A surface built mostly from helices poses an awkward chemical problem: its nonpolar patches lie among charged and polar side chains, and a binder must cover the former while accommodating the latter. Here that surface belonged to a DNA alkylation repair protein from an unclassified Sphingobacterium, and the binder was a nanobody.

Target sequence: MPAEKITSKVRIREILEQAKFCWKHQGQNALLMAIHEGLLKKKVSFPLLEFAAREMALWIPENEQLAFTDTLVATKEMGSYVIAGIILQLRLPLHLEQSIQGACTYIVTGDQWYICDIIGERVLGHALVTFPEKTIPLLKQLAKYSDKWIVRAIGVATHYAVKKGLSPKFVEIVFKLLLSLSNATDFHVKKGIG

Starting nanobody: EVQLLESGGGLVQPGGSLRLSCAASGRILSSGRLAWFRQAPGKERELVSEIFRSGVTHYADSVKGRFTISRDNSKNTLYLQMNSLKPEDTAVYYCNAKAFENLRIYGYWGQGTLVTVSS

This is the structural model for those sequences.
Amino acid sequence: MPAEKITSKVRIREILEQAKFCWKHQGQNALLMAIHEGLLKKKVSFPLLEFAAREMALWIPENEQLAFTDTLVATKEMGSYVIAGIILQLRLPLHLEQSIQGACTYIVTGDQWYICDIIGERVLGHALVTFPEKTIPLLKQLAKYSDKWIVRAIGVATHYAVKKGLSPKFVEIVFKLLLSLSNATDFHVKKGIG
Amino acid sequence: EVQLLESGGGLVQPGGSLRLSCAASGRILSSGRLAWFRQAPGKERELVSEIFRSGVTHYADSVKGRFTISRDNSKNTLYLQMNSLKPEDTAVYYCNAKAFENLRIYGYWGQGTLVTVSS
Repeated sequence: MPAEKITSKVRIREILEQAKFCWKHQGQNALLMAIHEGLLKKKVSFPLLEFAAREMALWIPENEQLAFTDTLVATKEMGSYVIAGIILQLRLPLHLEQSIQGACTYIVTGDQWYICDIIGERVLGHALVTFPEKTIPLLKQLAKYSDKWIVRAIGVATHYAVKKGLSPKFVEIVFKLLLSLSNATDFHVKKGIG
Repeated sequence: EVQLLESGGGLVQPGGSLRLSCAASGRILSSGRLAWFRQAPGKERELVSEIFRSGVTHYADSVKGRFTISRDNSKNTLYLQMNSLKPEDTAVYYCNAKAFENLRIYGYWGQGTLVTVSS
């Protein structure tokens, strides 16, 4: 049987109300099961998964959100990285460094190009465009260690931030950082910078 | 400088149990994702289990329900309790740590410990 396709925010809200009910009565494992069966195993566009993530962030307490993102990532589902990325993104204003550290951990432990690109764009890219003065020093520090996925993620983040209007002053700084990393011969690094 | 040292491997009969330990020479076990991998002869290294900083765990389908990952931060040690062992669990088991500390990503591998499940 082909996987069900979900194409509307109304349907997403119905699924999330079921998941919230499961969470309130049976705890976080039941929440995960409801999200896994209702969303992660279905055909759902990235924008709709992002909508779902923003909705869940309204009722999952802030102090439980990082455990929830770990739960999502542990499923190894592609959609779980979209949801986790948006939850970490929503935490950037109050927990900038913590969110970037969490994203980097998921990127390096996931060890897949799509995890790097999904989370890198949504967390590092968003941080760069939104908080460039605070984010650029963190990216420079991360880049010192030449991890292939982190270097790719910096490239992905830069591409996203430039597309979203990062000012020319910061573009020049980040481009110089990327050039200093261009001697890496790793295939995934070149694609990220590329 | 950080080193990971696995121990607890050996020869065991099918249905038996072993407990693997991974001791770290530096302080990395409290801040990162920790994992056990294994590599059987002629096969690629595969993830067996992992534990995140929050305590959330993940298990490969082939070991779910039989293996339990845990850590003791006071002893700077990662464990893998392996129950109901099968011949197909025969492999070299590796401890892996990917830690985030002071805006640095650290990756460390142990040298491995051999587990042989044979009648």

Every structure and binding effect described here came from computation, not measurement. Residues are numbered sequentially along each chain, without an antibody scheme. Each trial modified the incumbent, the best design up to that point, within its binding loops, CDR1 to CDR3.

## Trial 1: H58Y and R104V

H58Y in CDR2 and R104V in CDR3 gave a better predicted binder, which became the incumbent. Y58 lay against the target's A74 and K76, giving up histidine's hydrogen bond to the A74 backbone. V104 lost arginine's hydrogen bond to target Y145 but touched both Y145 and Q141, while the binder's N102 backbone gained a bond to Q141. Improved fit may have repaid the lost bonds, though neither replacement could be credited alone.

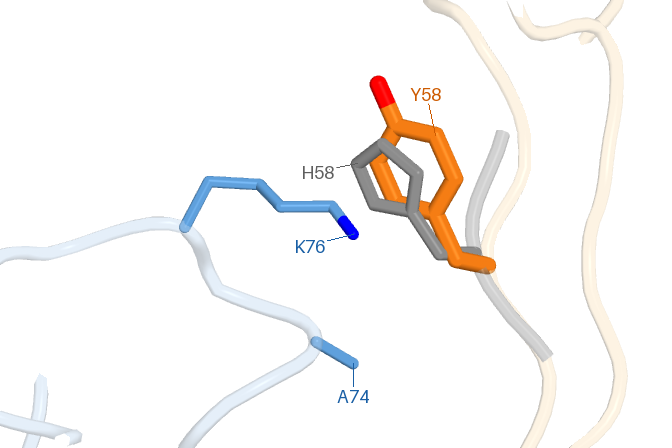
H58Y beside target A74 and K76, with the old side chain gray, the new one orange and target residues blue. These views use one predicted model apiece and draw its polar contacts as dashes; the discussion ignores those that don't recur across predictions.

## Trial 2: E50K and F52L

Pairing E50K with F52L in CDR2 was predicted to be very harmful. E50 had formed a salt bridge with target K76, and F52 had covered target D70, V73, A74 and Y106. The variant could not be placed reliably. Facing lysine with lysine and shrinking the aromatic contact were both plausible causes.

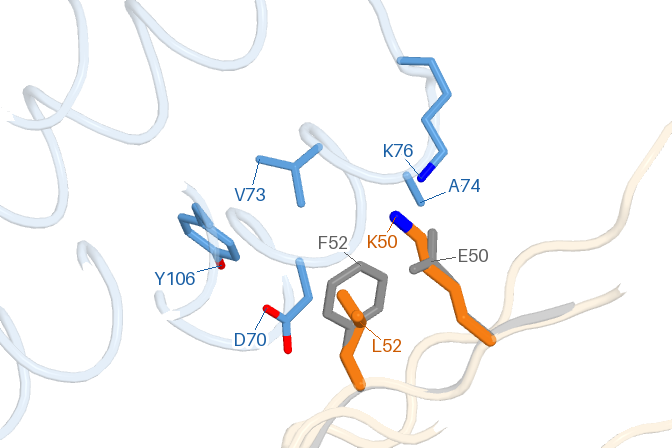
F52L and E50K overlaid on the incumbent's pose, near target D70, V73, A74, K76 and Y106.

## Trial 3: S54Y and V104Y

With S54Y and V104Y, the nanobody underperformed badly in silico. Y54 reached target L66 and A67 but lost serine's hydrogen bond to D70, and Y104 kept target Y145 but not Q141. The binder's F52, K98 and L103 also lost contacts, suggesting that the added bulk disturbed the wider interface.

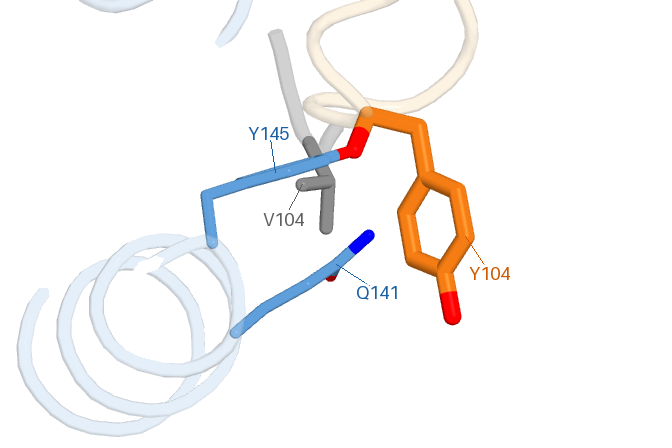
V104Y with target Q141 and Y145.

## Trial 4: F52R

F52R alone was predicted to bind far more weakly. No dependable binding arrangement emerged. Phenylalanine had offered a flat, nonpolar face to the target patch around V73, A74 and Y106, and a flexible, charged arginine was probably a poor substitute, even with the target's acidic D70 nearby.

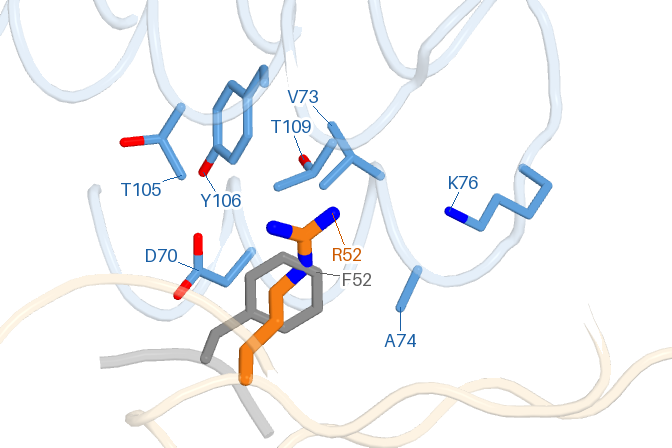
F52R among target residues including D70, V73, A74 and Y106.

## Trial 5: S54N and Y58W

The CDR2 replacements S54N and Y58W made a much poorer predicted binder. Its position on the target was uncertain. Asparagine may have been too long to reproduce serine's bond to target D70, or tryptophan too broad for tyrosine's place beside target A74 and K76.

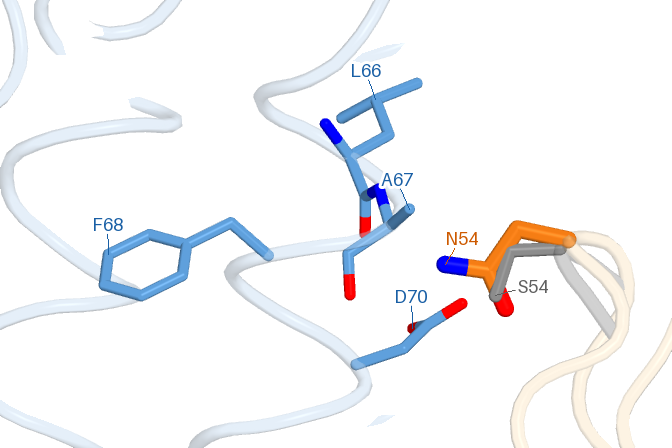
S54N superimposed on the incumbent's pose, with target L66, A67, F68 and D70.

## Trial 6: L103D

L103D, in CDR3, was predicted to be severely harmful. Leucine had nestled against target E97, Q101, L138 and Q141, whereas the variant found no convincing pose. Aspartate is shorter and costly to strip of water, and here it probably also brought negative charge toward E97.

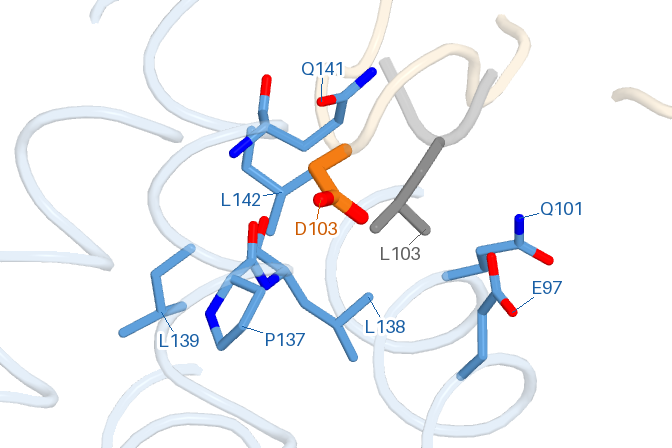
L103D mapped onto the incumbent's pose, with target neighbors including E97, Q101, L138 and Q141.

## Trial 7: S31R

S31R in CDR1 outperformed the incumbent in silico and was carried forward. Neither serine nor arginine made a persistent contact with the target, so the contacts did not explain the gain.

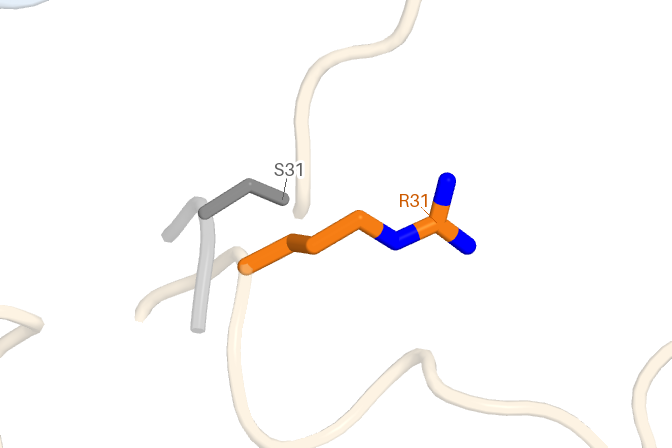
S31R, with no target residue near enough to be drawn.

## Trial 8: F100P

The CDR3 replacement F100P was predicted to weaken binding greatly. Phenylalanine had spanned target Q101, C104, T105 and L142, while proline reached only Q101. A new contact between the binder's I105 and target C104 evidently did not compensate. Losing the broad ring was the likely cause, although proline may also have constrained the loop.

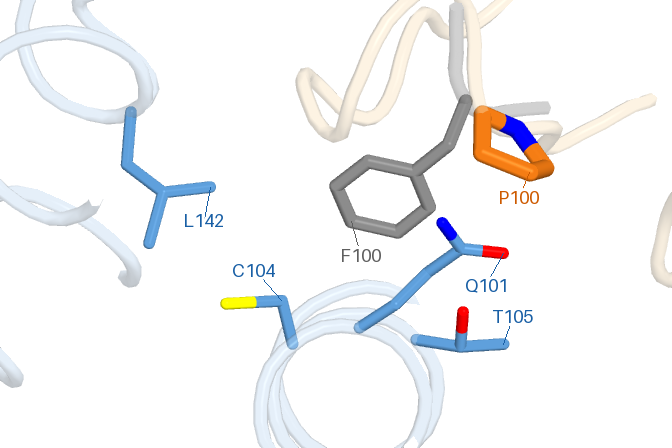
F100P beside target Q101, C104, T105 and L142.

## Trial 9: N102Q and L103M

Carrying N102Q and L103M, the nanobody was predicted to bind more tightly and became the incumbent. The backbone hydrogen bond from position 102 switched from target Q141 to Q101. M103 retained all of leucine's partners and added target L142. Methionine's longer, flexible, nonpolar chain may have fitted this patch better, but its effect was not separated from its neighbor's.

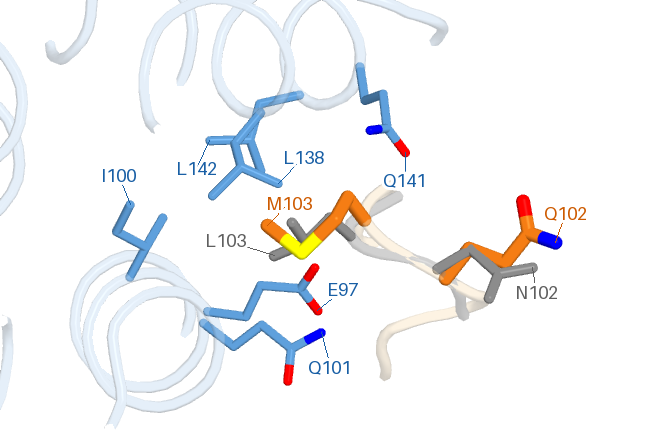
L103M and N102Q with target E97, I100, Q101, L138, Q141 and L142.

## Trial 10: V104D and I105L

Together, V104D and I105L underperformed by a wide margin in silico. In the incumbent, V104 had rested against target K144 and Y145, and I105 against target V108 and I150. The variant had no trustworthy pose. Introducing a charge was the more drastic change, but either replacement could have contributed.

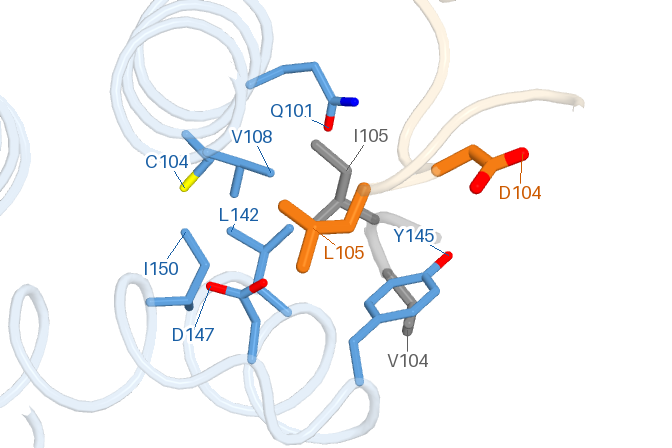
I105L and V104D amid target residues including V108, Y145, D147 and I150.

## Trial 11: A99L and V104D

Combining A99L with V104D produced a far poorer predicted binder. The binder's A99 had made no lasting target contact, and the variant's placement was unresolved. A second setback involving V104D suggested that aspartate suited valine's site poorly, despite the target's positive K144, though a larger residue at 99 could also have distorted CDR3.

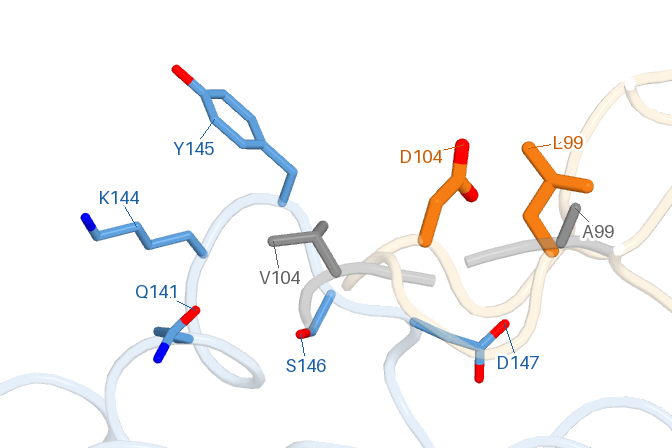
V104D and A99L overlaid on the incumbent's pose, with target Q141, K144, Y145, S146 and D147.

## Trial 12: R33K and E50D

R33K in CDR1 and E50D in CDR2 were predicted to be strongly harmful as a pair. Both preserved charge, yet no reliable complex emerged. R33 had leaned on target T109 while E50 paired with target K76. Both new side chains were shorter, so reach may have mattered as well as charge.

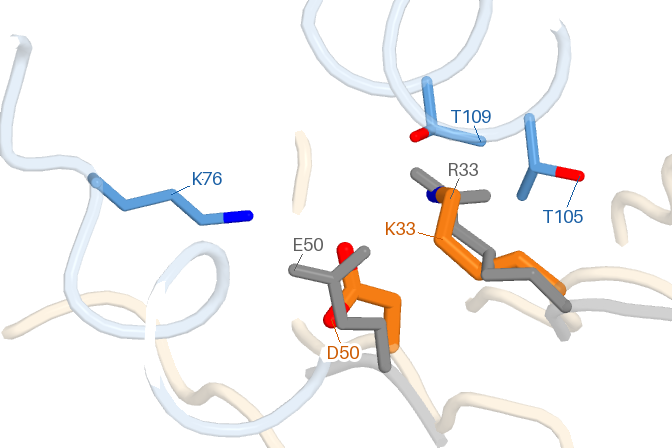
R33K and E50D near target K76, T105 and T109.

## Trial 13: S54A and Y106W

The nanobody with S54A and Y106W was predicted to bind much more weakly. A54 still touched target A67 but lacked the hydroxyl that had bonded to D70. In CDR3, W106 lost tyrosine's contact with target Y145, and the binder's F52 separated from the target's own Y106. New contacts from the binder's M103 and I105 apparently could not offset these losses.

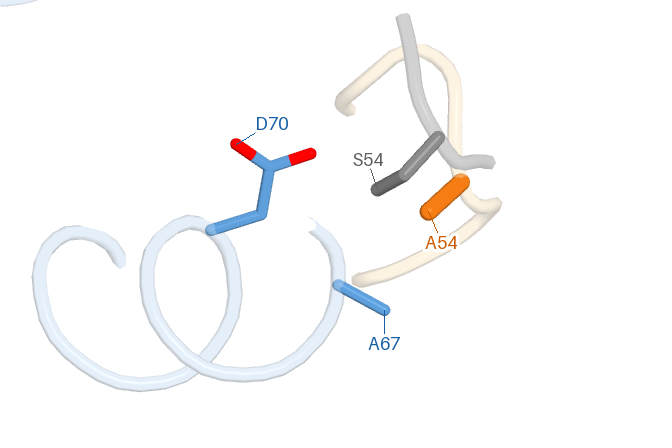
S54A beside target A67 and D70.

## Trial 14: M103D and Y106W

M103D with Y106W underperformed heavily in silico. This time W106 kept contact with target Y145. D103, however, exchanged methionine's extensive packing for a negative charge close to target E97, and the binder's Q102 lost its backbone bond to target Q101. Read alongside L103D, this pointed to lost nonpolar contact and charge repulsion at 103.

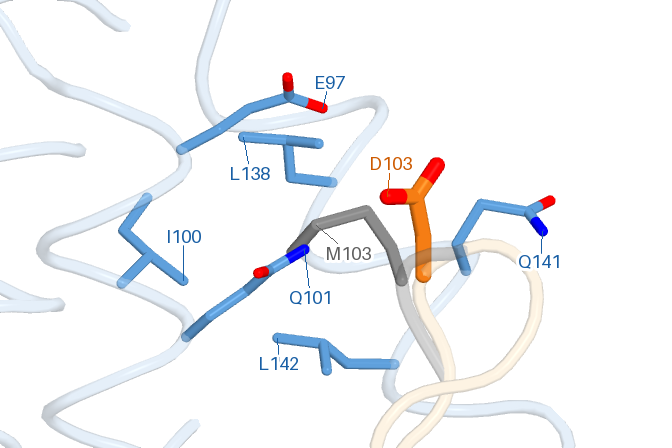
M103D with target E97, I100, Q101, L138, Q141 and L142.

## Trial 15: E50R and F100H

E50R and F100H yielded a much poorer predicted binder. The model could not settle where it bound. Arginine reversed the charge that had complemented target K76, while histidine offered a smaller, more polar ring where phenylalanine had met target Q101, C104 and L142. Either might have been enough.

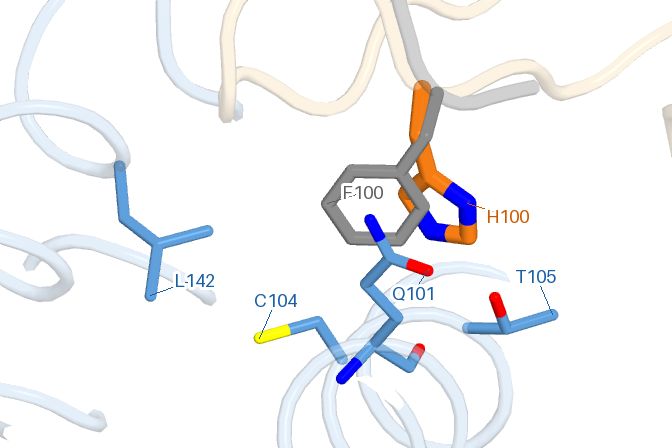
F100H superimposed on the incumbent's pose, beside target Q101, C104, T105 and L142.

## Trial 16: Q102G and I105L

Q102G and I105L were jointly predicted to be helpful, and both were kept. G102 preserved the backbone hydrogen bond to target Q101, which required no side chain. L105 stayed against target V108 but lost isoleucine's contact with I150. These contacts did not account for the gain, though glycine may have eased the loop's turn. Leucine's acceptance here cast further suspicion on V104D in trial 10.

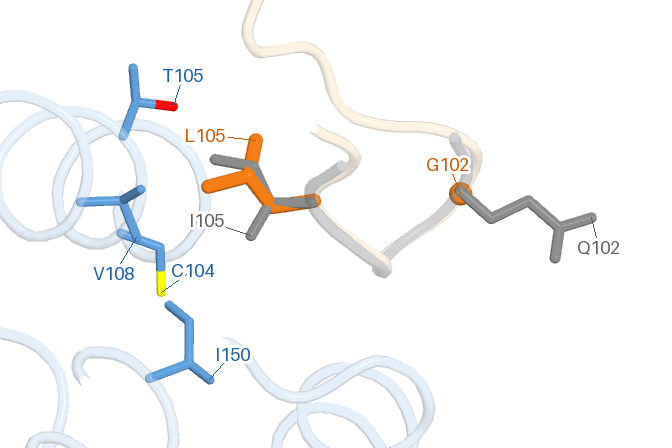
I105L and Q102G with target C104, T105, V108 and I150.

## What the predictions favored

The best design came from trial 16. It carried S31R, H58Y, N102G, L103M, R104V and I105L relative to the start, and was a far better predicted binder, with a confidently modelled interface.

Final nanobody: EVQLLESGGGLVQPGGSLRLSCAASGRILSRGRLAWFRQAPGKERELVSEIFRSGVTYYADSVKGRFTISRDNSKNTLYLQMNSLKPEDTAVYYCNAKAFEGMVLYGYWGQGTLVTVSS

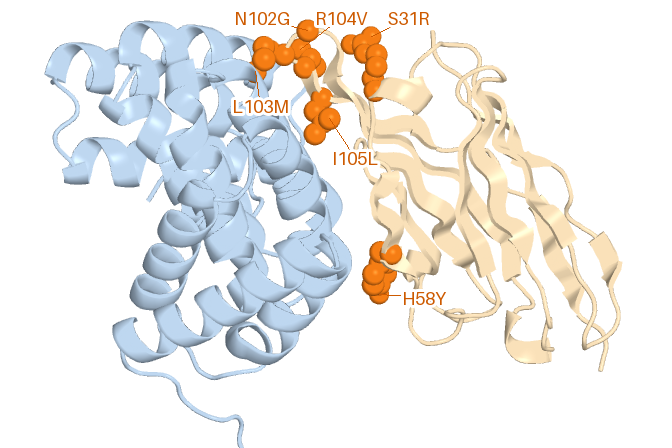
The final complex, with the target pale blue, the binder pale orange and side chains that differ from the start as orange spheres.

In CDR2, the predictions favored a glutamate at 50 to pair with target K76, a phenylalanine at 52 over target V73, A74 and Y106, and a small hydrogen bond donor, serine, at 54 beside target D70. The binder's V56 and Y58 extended this surface, while its R33 and K98 met target T109, though none of these was tested alone.

In CDR3, they favored a broad nonpolar ring at 100 against target C104 and L142, and a flexible hydrophobic chain at 103 reaching target I100, L138 and L142. Position 102 bonded through its backbone, so glycine sufficed, and an aliphatic residue at 105 covered target V108.

The clearest things to avoid, each tested alone, were arginine at 52, proline at 100 and aspartate at 103. Paired replacements also argued, less directly, against positive charge at 50, aspartate at 104, replacing S54, and shortening R33 and E50. Overall, the predictions favored preserving the aromatic contacts and the polar pairings at 50 and 54 while refining the residues around them.